# Shaping an antibody against a Treponema DUF2442 protein

The starting design is an antibody Fv, a pair of heavy-chain and light-chain variable domains, and it has no well-defined predicted position on its target, a DUF2442 domain-containing protein from Treponema. All structures here, and all verdicts on whether a change helps, harms or maintains binding, are computed rather than measured.

Target sequence: MNSVWTVKNVKPLNGYRLLLTFEQGVKKIFDMKPYLEYPMYKPLADVSLFNSVCTNGQTAVWNDDIDIAPETLYENGVLYIEN

Starting design: VH: EVQLVESGAEVKKPGSSVKVSCKASGGSFDKYRFSWVRQAPGQGLEWMGGIFPRYDTTNYAQKFQGRVTITADRSTSTVYMELSGLRSEDTAVYYCARLPYRWQSPDEALWGRGTLVTVSS VL: QSVLTQPPSASGTPGQRVTISCSGSSSYIRVMDFYWYQQLPGTAPKLLIYRNNQRPSGVPDRFSGSKSGTSASLAISGLRSEDEADYYCATLDVRTDRWVFGGGTKLTVL

In silico complex, binder last:
């Protein structure tokens, strides 16, 4: 049921970025800014909507009607290493 | 019961336009993305475009860009597809559908029974 | 242009396992989910597989899907005569927000 790319936690960061925690505790930063040019993500340019992101137990979801494939977040996210 | 009901079959002349409606029953019309998919006789499925009524955002297949207009009326829970500049090769069954949108439940995916549009001289 | 290529036909005998392939021509397909539809004669398509390998309620587990790179496969085990239909793969192109359907595969049960 749960995959390595299951999003357990998501936090919005400045500059349309996401801090994601995946199933096994791996953390990545994902840059949403390039995706805002695509029709399905254009509403997220509204910072208030962008900052409403949460997990539905599988992936990042905004306002229960905009989502993104967790594989995309996992494969294209940059590994986050706390200092 | 949740259903998608398209308007009735139409016969059109080349060069004219057709506007097909799709009434959605059952609940929150705004939360679903609706698509139009057509199928010419003996041919495969061809996605034409879609609309997300909540944000009134549309997207069209490149082949139909400039010829197709998809709209929604939230007060009647109805989606429309208008195709202009009709040609004989536009003869097809036109389906209204709620296609699975990534992480939405597939149990909310739904197809209408389709409506035939015939373009003949 | 993104294209999903399917064999135009496939066949099997009752009880066999058959597979239907779906090959993408775009590197973006590696990050997209594949969907499979069954279309019985004279009916609207019915969703068989979503998100590569998931079955909707009411679809028997003899239908299974898989994905490898830019290719997807539908497998039907325990083939039955009522499985004779057209089968389509599809994907949502995340860059354009456009659905793409494969050309379809006519499955004949011999």
């Amino acid at each position: 049921m749960n995959s390595v790319w299951t999003v357990k936690n998501v936090k919005p960061l400045n500059g349309y970025r996401l801090l994601l925690t995946f199933e096994q505790g791996v953390k990545k930063i994902f840059d949403m800014k390039p995706y805002l040019e695509y029709p399905m993500y254009k509403p997220l340019a509204d910072v208030s909507l962008f900052n409403s992101v949460c997990t539905n137990g599988q992936t990042a979801v905004w306002n229960d009607d905009i989502d993104i494939a967790p594989e995309t977040l996992y494969e294209n996210g940059v590994l986050y290493i706390e200092n | 019961e949740v259903q998608l009901v398209e308007s009735g079959a139409e016969v059109k002349k080349p060069g004219s336009s057709v506007k097909v409606s799709c009434k959605a029953s059952g609940g929150s019309f705004d939360k679903y993305r609706f698509s139009w998919v057509r199928q010419a006789p003996g041919q495969g499925l061809e996605w034409m475009g879609g609309i997300f009524p909540r944000y009134d955002t549309t997207n069209y297949a490149q082949k139909f860009q400039g010829r197709v207009t998809i709209t929604a009326d939230r007060s009647t829970s109805t989606v429309y597809m208008e195709l202009s500049g009709l040609r004989s090769e536009d003869t097809a069954v036109y389906y209204c559908a709620r296609l699975p949108y990534r992480w939405q439940s597939p149990d909310e995916a739904l197809w209408g029974r389709g409506t035939l549009v015939t373009v003949s001289s | 242009q993104s294209v999903l290529t399917q064999p135009p036909s496939a066949s099997g005998t009752p009880g066999q396992r058959v597979t239907i392939s779906c090959s993408g021509s775009s590197s973006y397909i590696r990050v997209m989910d594949f969907y499979w539809y069954q279309q019985l004669p004279g009916t609207a398509p019915k969703l068989l597989i979503y998100r590569n390998n998931q079955r909707p309620s009411g679809v028997p587990d003899r239908f299974s899907g898989s994905k490898s790179g830019t290719s997807a496969s539908l497998a039907i085990s325990g083939l039955r005569s009522e499985d004779e239909a057209d089968y389509y793969c599809a994907t949502l192109d995340v860059r354009t927000d456009r659905w793409v359907f494969g050309g379809g595969t006519k499955l004949t049960v011999l």

Residues are numbered sequentially along each chain, not by an antibody numbering scheme.

## 1. Heavy-chain Tyr101 and light-chain Val94

Q: What happens on changing heavy-chain Tyr101 to Glu and light-chain Val94 to Ile?

A: The variant is expected to be a weaker binder than the start, which is retained. The CDR-H3 loop trades a ring for a negative charge, and CDR-L3 gains a little bulk. Neither design docks convincingly, so contacts cannot explain the result.

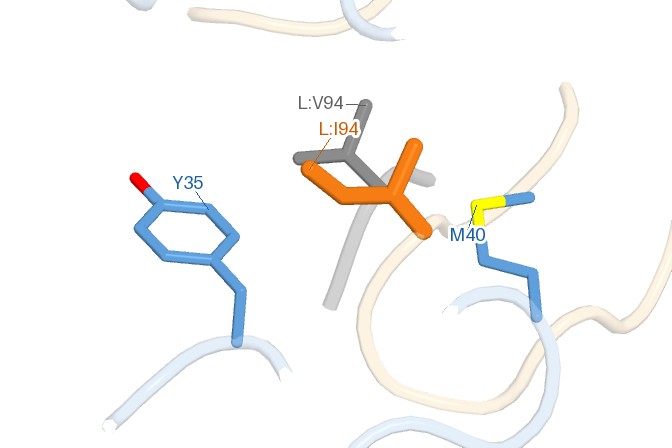
Light-chain Val94 to Ile near target Tyr35 and Met40, with the old side chain gray, the new one orange and target residues blue. These views use one predicted model apiece and draw its polar contacts as dashes; the text counts only contacts that most of the models share.

## 2. Heavy-chain Arg54 and light-chain Arg95

Q: How does the design fare with heavy-chain Arg54 to Asn and light-chain Arg95 to Leu?

A: The pair is predicted to be damaging and is dropped. It removes a positive charge from each of CDR-H2 and CDR-L3, but there is still no reliable interface to interpret.

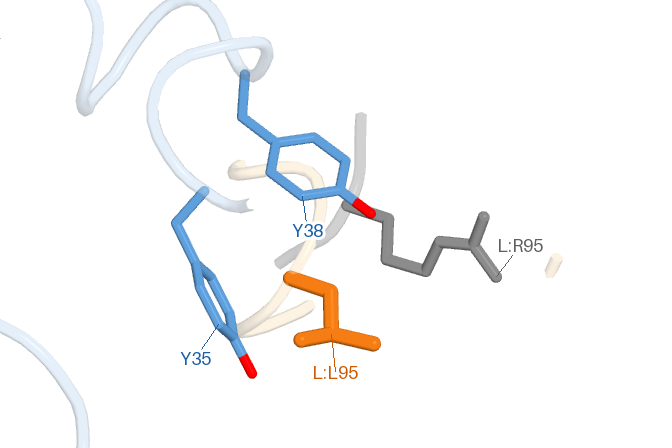
Light-chain Arg95 to Leu, beside target Tyr35 and Tyr38.

## 3. Heavy-chain Arg102 and Gln104

Q: What comes of heavy-chain Arg102 to Leu and Gln104 to Tyr, both in CDR-H3?

A: This is expected to be a much stronger binder, and it becomes the best design so far. The antibody now takes a defined position. Its Leu102 rests against the target strand of Asp65, Ile66 and Asp67, while its Tyr104 lies against target Asn56 and Gln58 and forms a backbone hydrogen bond with Asp67.

Leucine plausibly suits the nonpolar surface around target Ile66, and tyrosine offers a broad face to the two amides. Neither change can be credited separately.

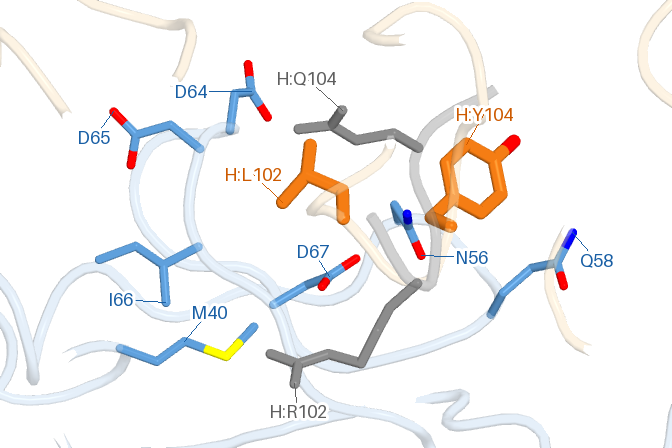
Heavy-chain Arg102 to Leu and Gln104 to Tyr, with target residues including Asn56, Gln58, Asp65, Ile66 and Asp67.

## 4. Heavy-chain Leu102 and light-chain Arg95

Q: What is the effect of heavy-chain Leu102 to Pro with light-chain Arg95 to Leu?

A: The combination is predicted to be severely damaging and is discarded. Heavy-chain Leu102 had covered the target strand and light-chain Arg95 had leaned on target Tyr38; now no dependable docking remains. Proline may distort CDR-H3, or leucine may replace arginine poorly against the aromatic ring.

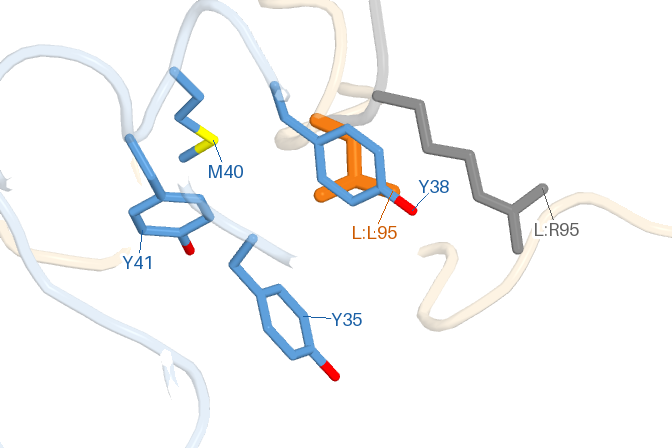
Light-chain Arg95 to Leu, overlaid on the earlier pose, with target Tyr35, Tyr38, Met40 and Tyr41.

## 5. Heavy-chain Lys31

Q: What does heavy-chain Lys31 to Tyr do in CDR-H1?

A: A far weaker binder than the best design so far is expected, so lysine stays. It only grazes target Asp64 and Asp65, yet the tyrosine variant has no settled position. Such light contact explains little, though lost attraction to the acidic pair or the ring's bulk could matter.

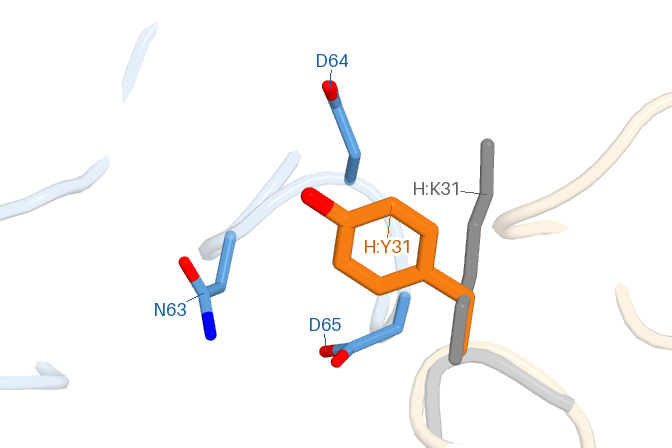
Heavy-chain Lys31 to Tyr, overlaid on the earlier pose, with target Asn63, Asp64 and Asp65.

## 6. Heavy-chain Tyr55

Q: How does heavy-chain Tyr55 to Phe, in CDR-H2, turn out?

A: It is predicted to be highly damaging and is not kept. Tyrosine nestles against target Pro43, Leu49 and Ile66 and hydrogen-bonds to Asp65. Phenylalanine lacks only the hydroxyl, yet the docking becomes uncertain. This suggests that the site needs a polar anchor as well as a ring.

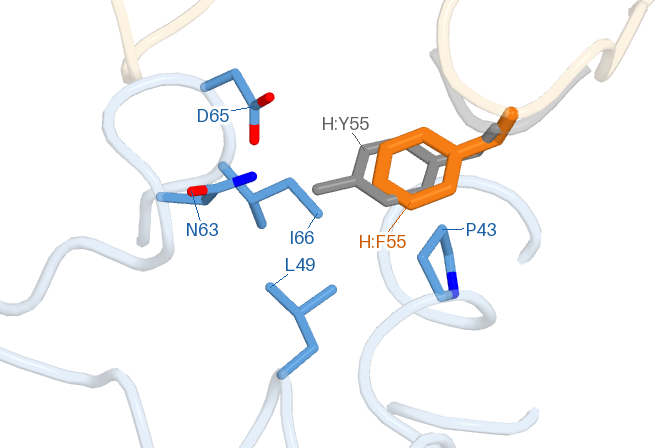
Heavy-chain Tyr55 to Phe, overlaid on the earlier pose, with target Pro43, Leu49, Asn63, Asp65 and Ile66.

## 7. Light-chain Arg95

Q: What follows from light-chain Arg95 to Trp?

A: The variant is expected to be a much weaker binder, and arginine remains. Its contact with target Tyr38 gives way to a complex with no clear arrangement. A flexible, charged side chain may fit beside that ring better than a rigid, bulky one.

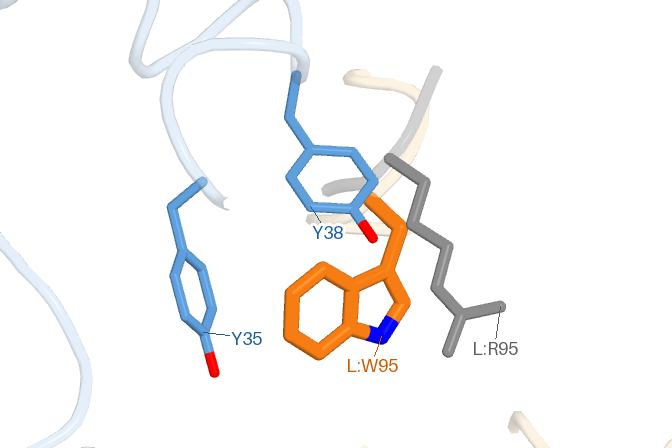
Light-chain Arg95 to Trp, near target Tyr35 and Tyr38.

## 8. Heavy-chain Leu102 and Trp103

Q: What about heavy-chain Leu102 to Tyr together with Trp103 to Met?

A: These changes are predicted to be very damaging, and both are dropped. While the antibody's Leu102 covers the strand, its Trp103 spans target Thr59, Ala69 and Pro70 and makes a backbone hydrogen bond to Asp67. The variant cannot be placed reliably. Tyrosine may crowd the strand, or methionine may cover too little of the patch under tryptophan.

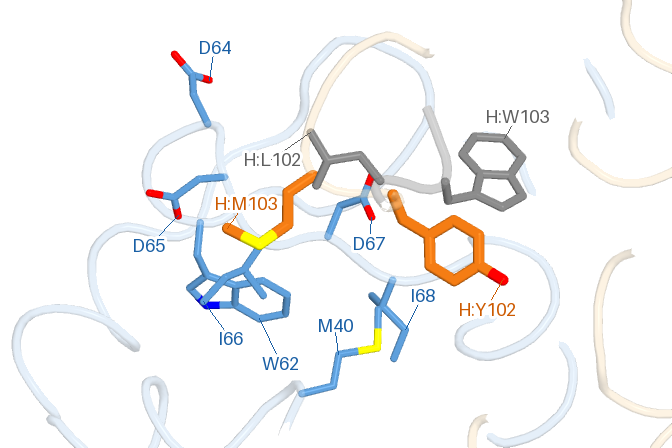
Heavy-chain Leu102 to Tyr and Trp103 to Met, overlaid on the earlier pose, with target Met40, Trp62 and Asp64 through Ile68.

## 9. Heavy-chain Tyr101

Q: Where does heavy-chain Tyr101 to Leu lead?

A: It is expected to give a weaker binder, so tyrosine stays. The ring sits against target Met40, whereas leucine merely brushes Met40 and Asp67. Heavy-chain Trp103 also loses touch with target Thr59, suggesting that the ring helps position the rest of CDR-H3.

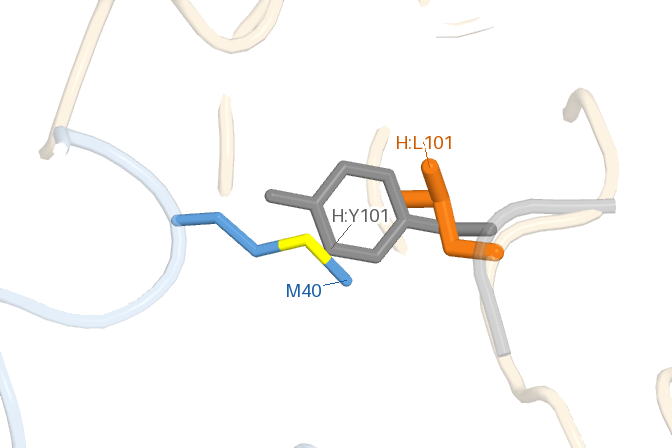
Heavy-chain Tyr101 to Leu, beside target Met40.

## 10. Heavy-chain Phe52 and Leu102

Q: What results from heavy-chain Phe52 to Leu and Leu102 to Pro?

A: The pair is predicted to be tolerated, about level with the best design so far, which it does not replace. The antibody docks differently, however. Both original residues touched target Asp65 and Ile66. Now heavy-chain Leu52 meets target Met40, while heavy-chain Pro102 lies against target Tyr35 and Tyr38 and makes backbone hydrogen bonds with Ala69 and Thr72.

Proline also featured in the steep predicted loss of trial 4. Here the new contacts may compensate, so this is no evidence that it suits the original site.

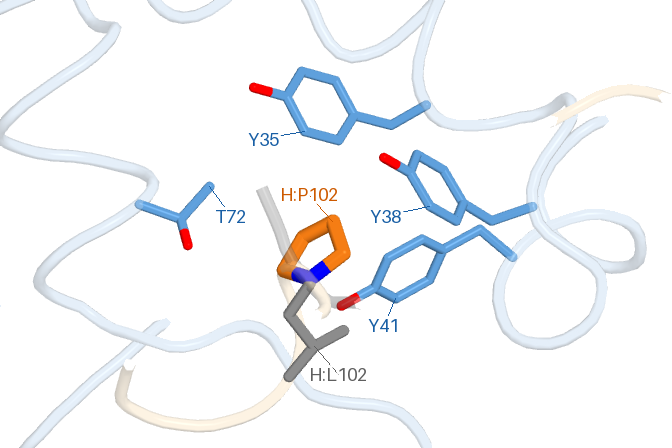
Heavy-chain Leu102 to Pro, with the old binder overlaid on the new pose, near target Tyr35, Tyr38, Tyr41 and Thr72.

## 11. Heavy-chain Phe52 and Asp107

Q: How do heavy-chain Phe52 to Met and Asp107 to Asn play out?

A: Together they are predicted to be advantageous, and both carry forward. In CDR-H2, methionine contacts target Pro43, where phenylalanine had met Asp65 and Ile66. Heavy-chain Arg54 gains a hydrogen bond to the backbone of target Asn63, although heavy-chain Tyr101 leaves target Met40.

Heavy-chain position 107 has no lasting target contact in either form. Flexible methionine may let CDR-H2 settle, and shedding a negative charge may suit this acidic surface, but their contributions cannot be separated.

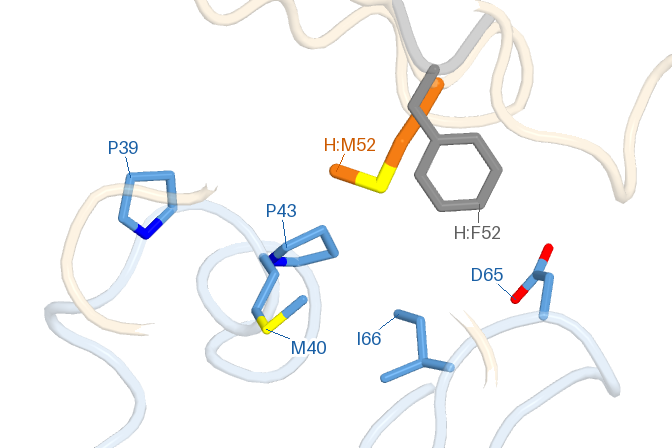
Heavy-chain Phe52 to Met, with target Pro39, Met40, Pro43, Asp65 and Ile66.

## 12. Heavy-chain Tyr55 and light-chain Val94

Q: What do heavy-chain Tyr55 to Phe and light-chain Val94 to Ile do to the updated design?

A: They are expected to make it a weaker binder and are left out. Phenylalanine keeps only target Pro43, giving up tyrosine's packing on Leu49, Asp65 and Ile66 and its hydrogen bonds to Asn63 and Asp65. Light-chain residue 94 shifts from target Met40 to Tyr35.

Heavy-chain Tyr101 regains target Met40, but heavy-chain Arg54 loses its new hydrogen bond and heavy-chain Leu102 slips off target Asp65. Given trial 6, the missing hydroxyl probably contributes.

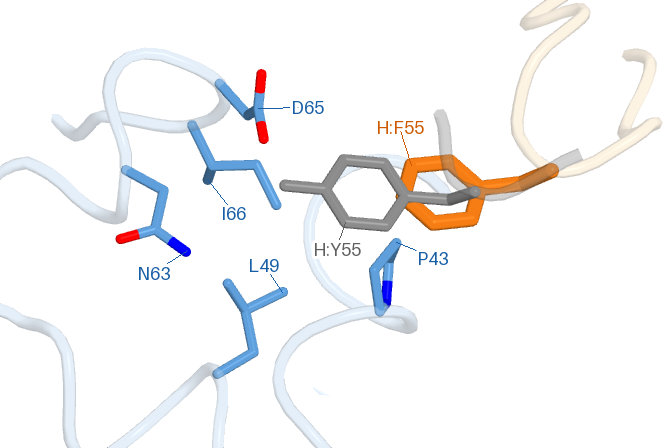
Heavy-chain Tyr55 to Phe, among target Pro43, Leu49, Asn63, Asp65 and Ile66.

## 13. Light-chain Asp97

Q: What happens with light-chain Asp97 to Ser, in CDR-L3?

A: A stronger binder is expected, making this the best design so far. Serine preserves aspartate's contacts with target Pro39 and Met40 and adds a hydrogen bond to the Met40 backbone. Light-chain Val94 also picks up target Tyr38. A small, neutral hydroxyl is probably easier to accommodate than a charge against this largely nonpolar patch.

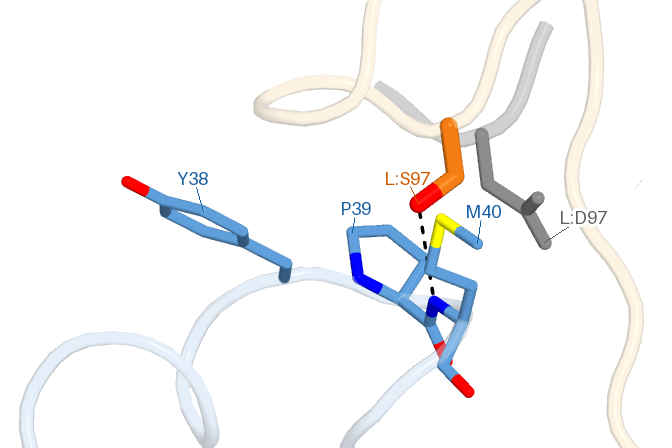
Light-chain Asp97 to Ser, beside target Tyr38, Pro39 and Met40.

## 14. Heavy-chain Phe34 and light-chain Val31

Q: How does the design respond to heavy-chain Phe34 to Met and light-chain Val31 to Arg?

A: The changes are predicted to be severely damaging, and neither is adopted. The original residues, in CDR-H1 and CDR-L1, make no consistent target contact, yet the variant loses its defined docking. Contacts do not explain this, though altered support for the loops might.

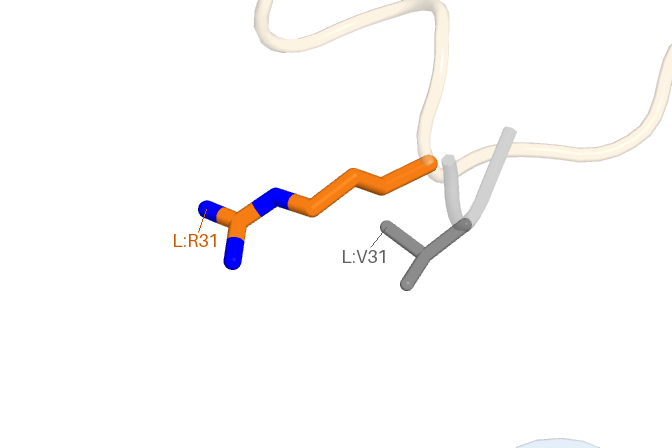
Light-chain Val31 to Arg, overlaid on the earlier pose, with no target residue near enough to draw.

## 15. Heavy-chain Leu102 and Tyr104

Q: What if heavy-chain Leu102 to Arg and Tyr104 to Gln restore the starting residues?

A: The result is expected to be a far weaker binder and is set aside. Arginine still touches target Asp65 and Asp67 and hydrogen-bonds to the Asp64 backbone, but loses Ile66. Glutamine keeps the backbone bond to target Asp67, but trades packing on Asn56 and Gln58 for a hydrogen bond to Asn56.

Heavy-chain Arg33 and Tyr55 also lose their hydrogen bonds to target Asp65. The new polar contacts apparently cannot make up for these losses.

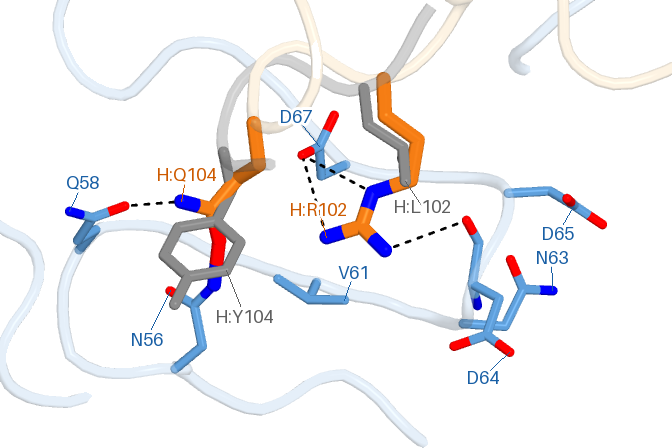
Heavy-chain Leu102 to Arg and Tyr104 to Gln, with target residues including Asn56, Gln58, Asp64, Asp65 and Asp67.

## What this target wants from a binder

The best design overall comes from trial 13. It carries heavy-chain Phe52 to Met, Arg102 to Leu, Gln104 to Tyr and Asp107 to Asn, plus light-chain Asp97 to Ser. Its interface is confidently modelled, and it is expected to be a much stronger binder than the start.

Final design: VH: EVQLVESGAEVKKPGSSVKVSCKASGGSFDKYRFSWVRQAPGQGLEWMGGIMPRYDTTNYAQKFQGRVTITADRSTSTVYMELSGLRSEDTAVYYCARLPYLWYSPNEALWGRGTLVTVSS VL: QSVLTQPPSASGTPGQRVTISCSGSSSYIRVMDFYWYQQLPGTAPKLLIYRNNQRPSGVPDRFSGSKSGTSASLAISGLRSEDEADYYCATLDVRTSRWVFGGGTKLTVL

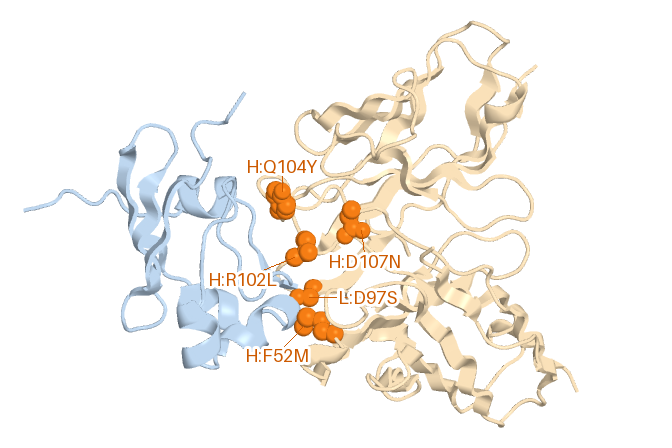
The whole final complex, with the target pale blue, the binder pale orange and side chains that differ from the start as orange spheres.

The predictions favor nonpolar and aromatic side chains around the target's Asp65 to Asp67 strand, despite its acidity. Heavy-chain Leu102 covers Ile66, while heavy-chain Trp103 and Tyr104 spread over neighboring surfaces and hold Asp67 through their backbones. Target Asp65 takes polar partners from the heavy chain: the Tyr55 hydroxyl, a salt bridge from Arg54 and a hydrogen bond from Arg33 to its backbone.

Around target Tyr38 to Pro43, the favored design places flexible heavy-chain Met52 on Met40 and Pro43, light-chain Val94 and Arg95 on Tyr38, and small, neutral light-chain Ser97 on Pro39 and Met40.

The predictions argue against removing the hydroxyl of heavy-chain Tyr55, replacing heavy-chain Tyr101 with leucine, or putting large rings in place of heavy-chain Lys31 or light-chain Arg95. They also disfavor trading the packing of heavy-chain Leu102 and Tyr104 for long polar side chains, even when those bring new hydrogen bonds.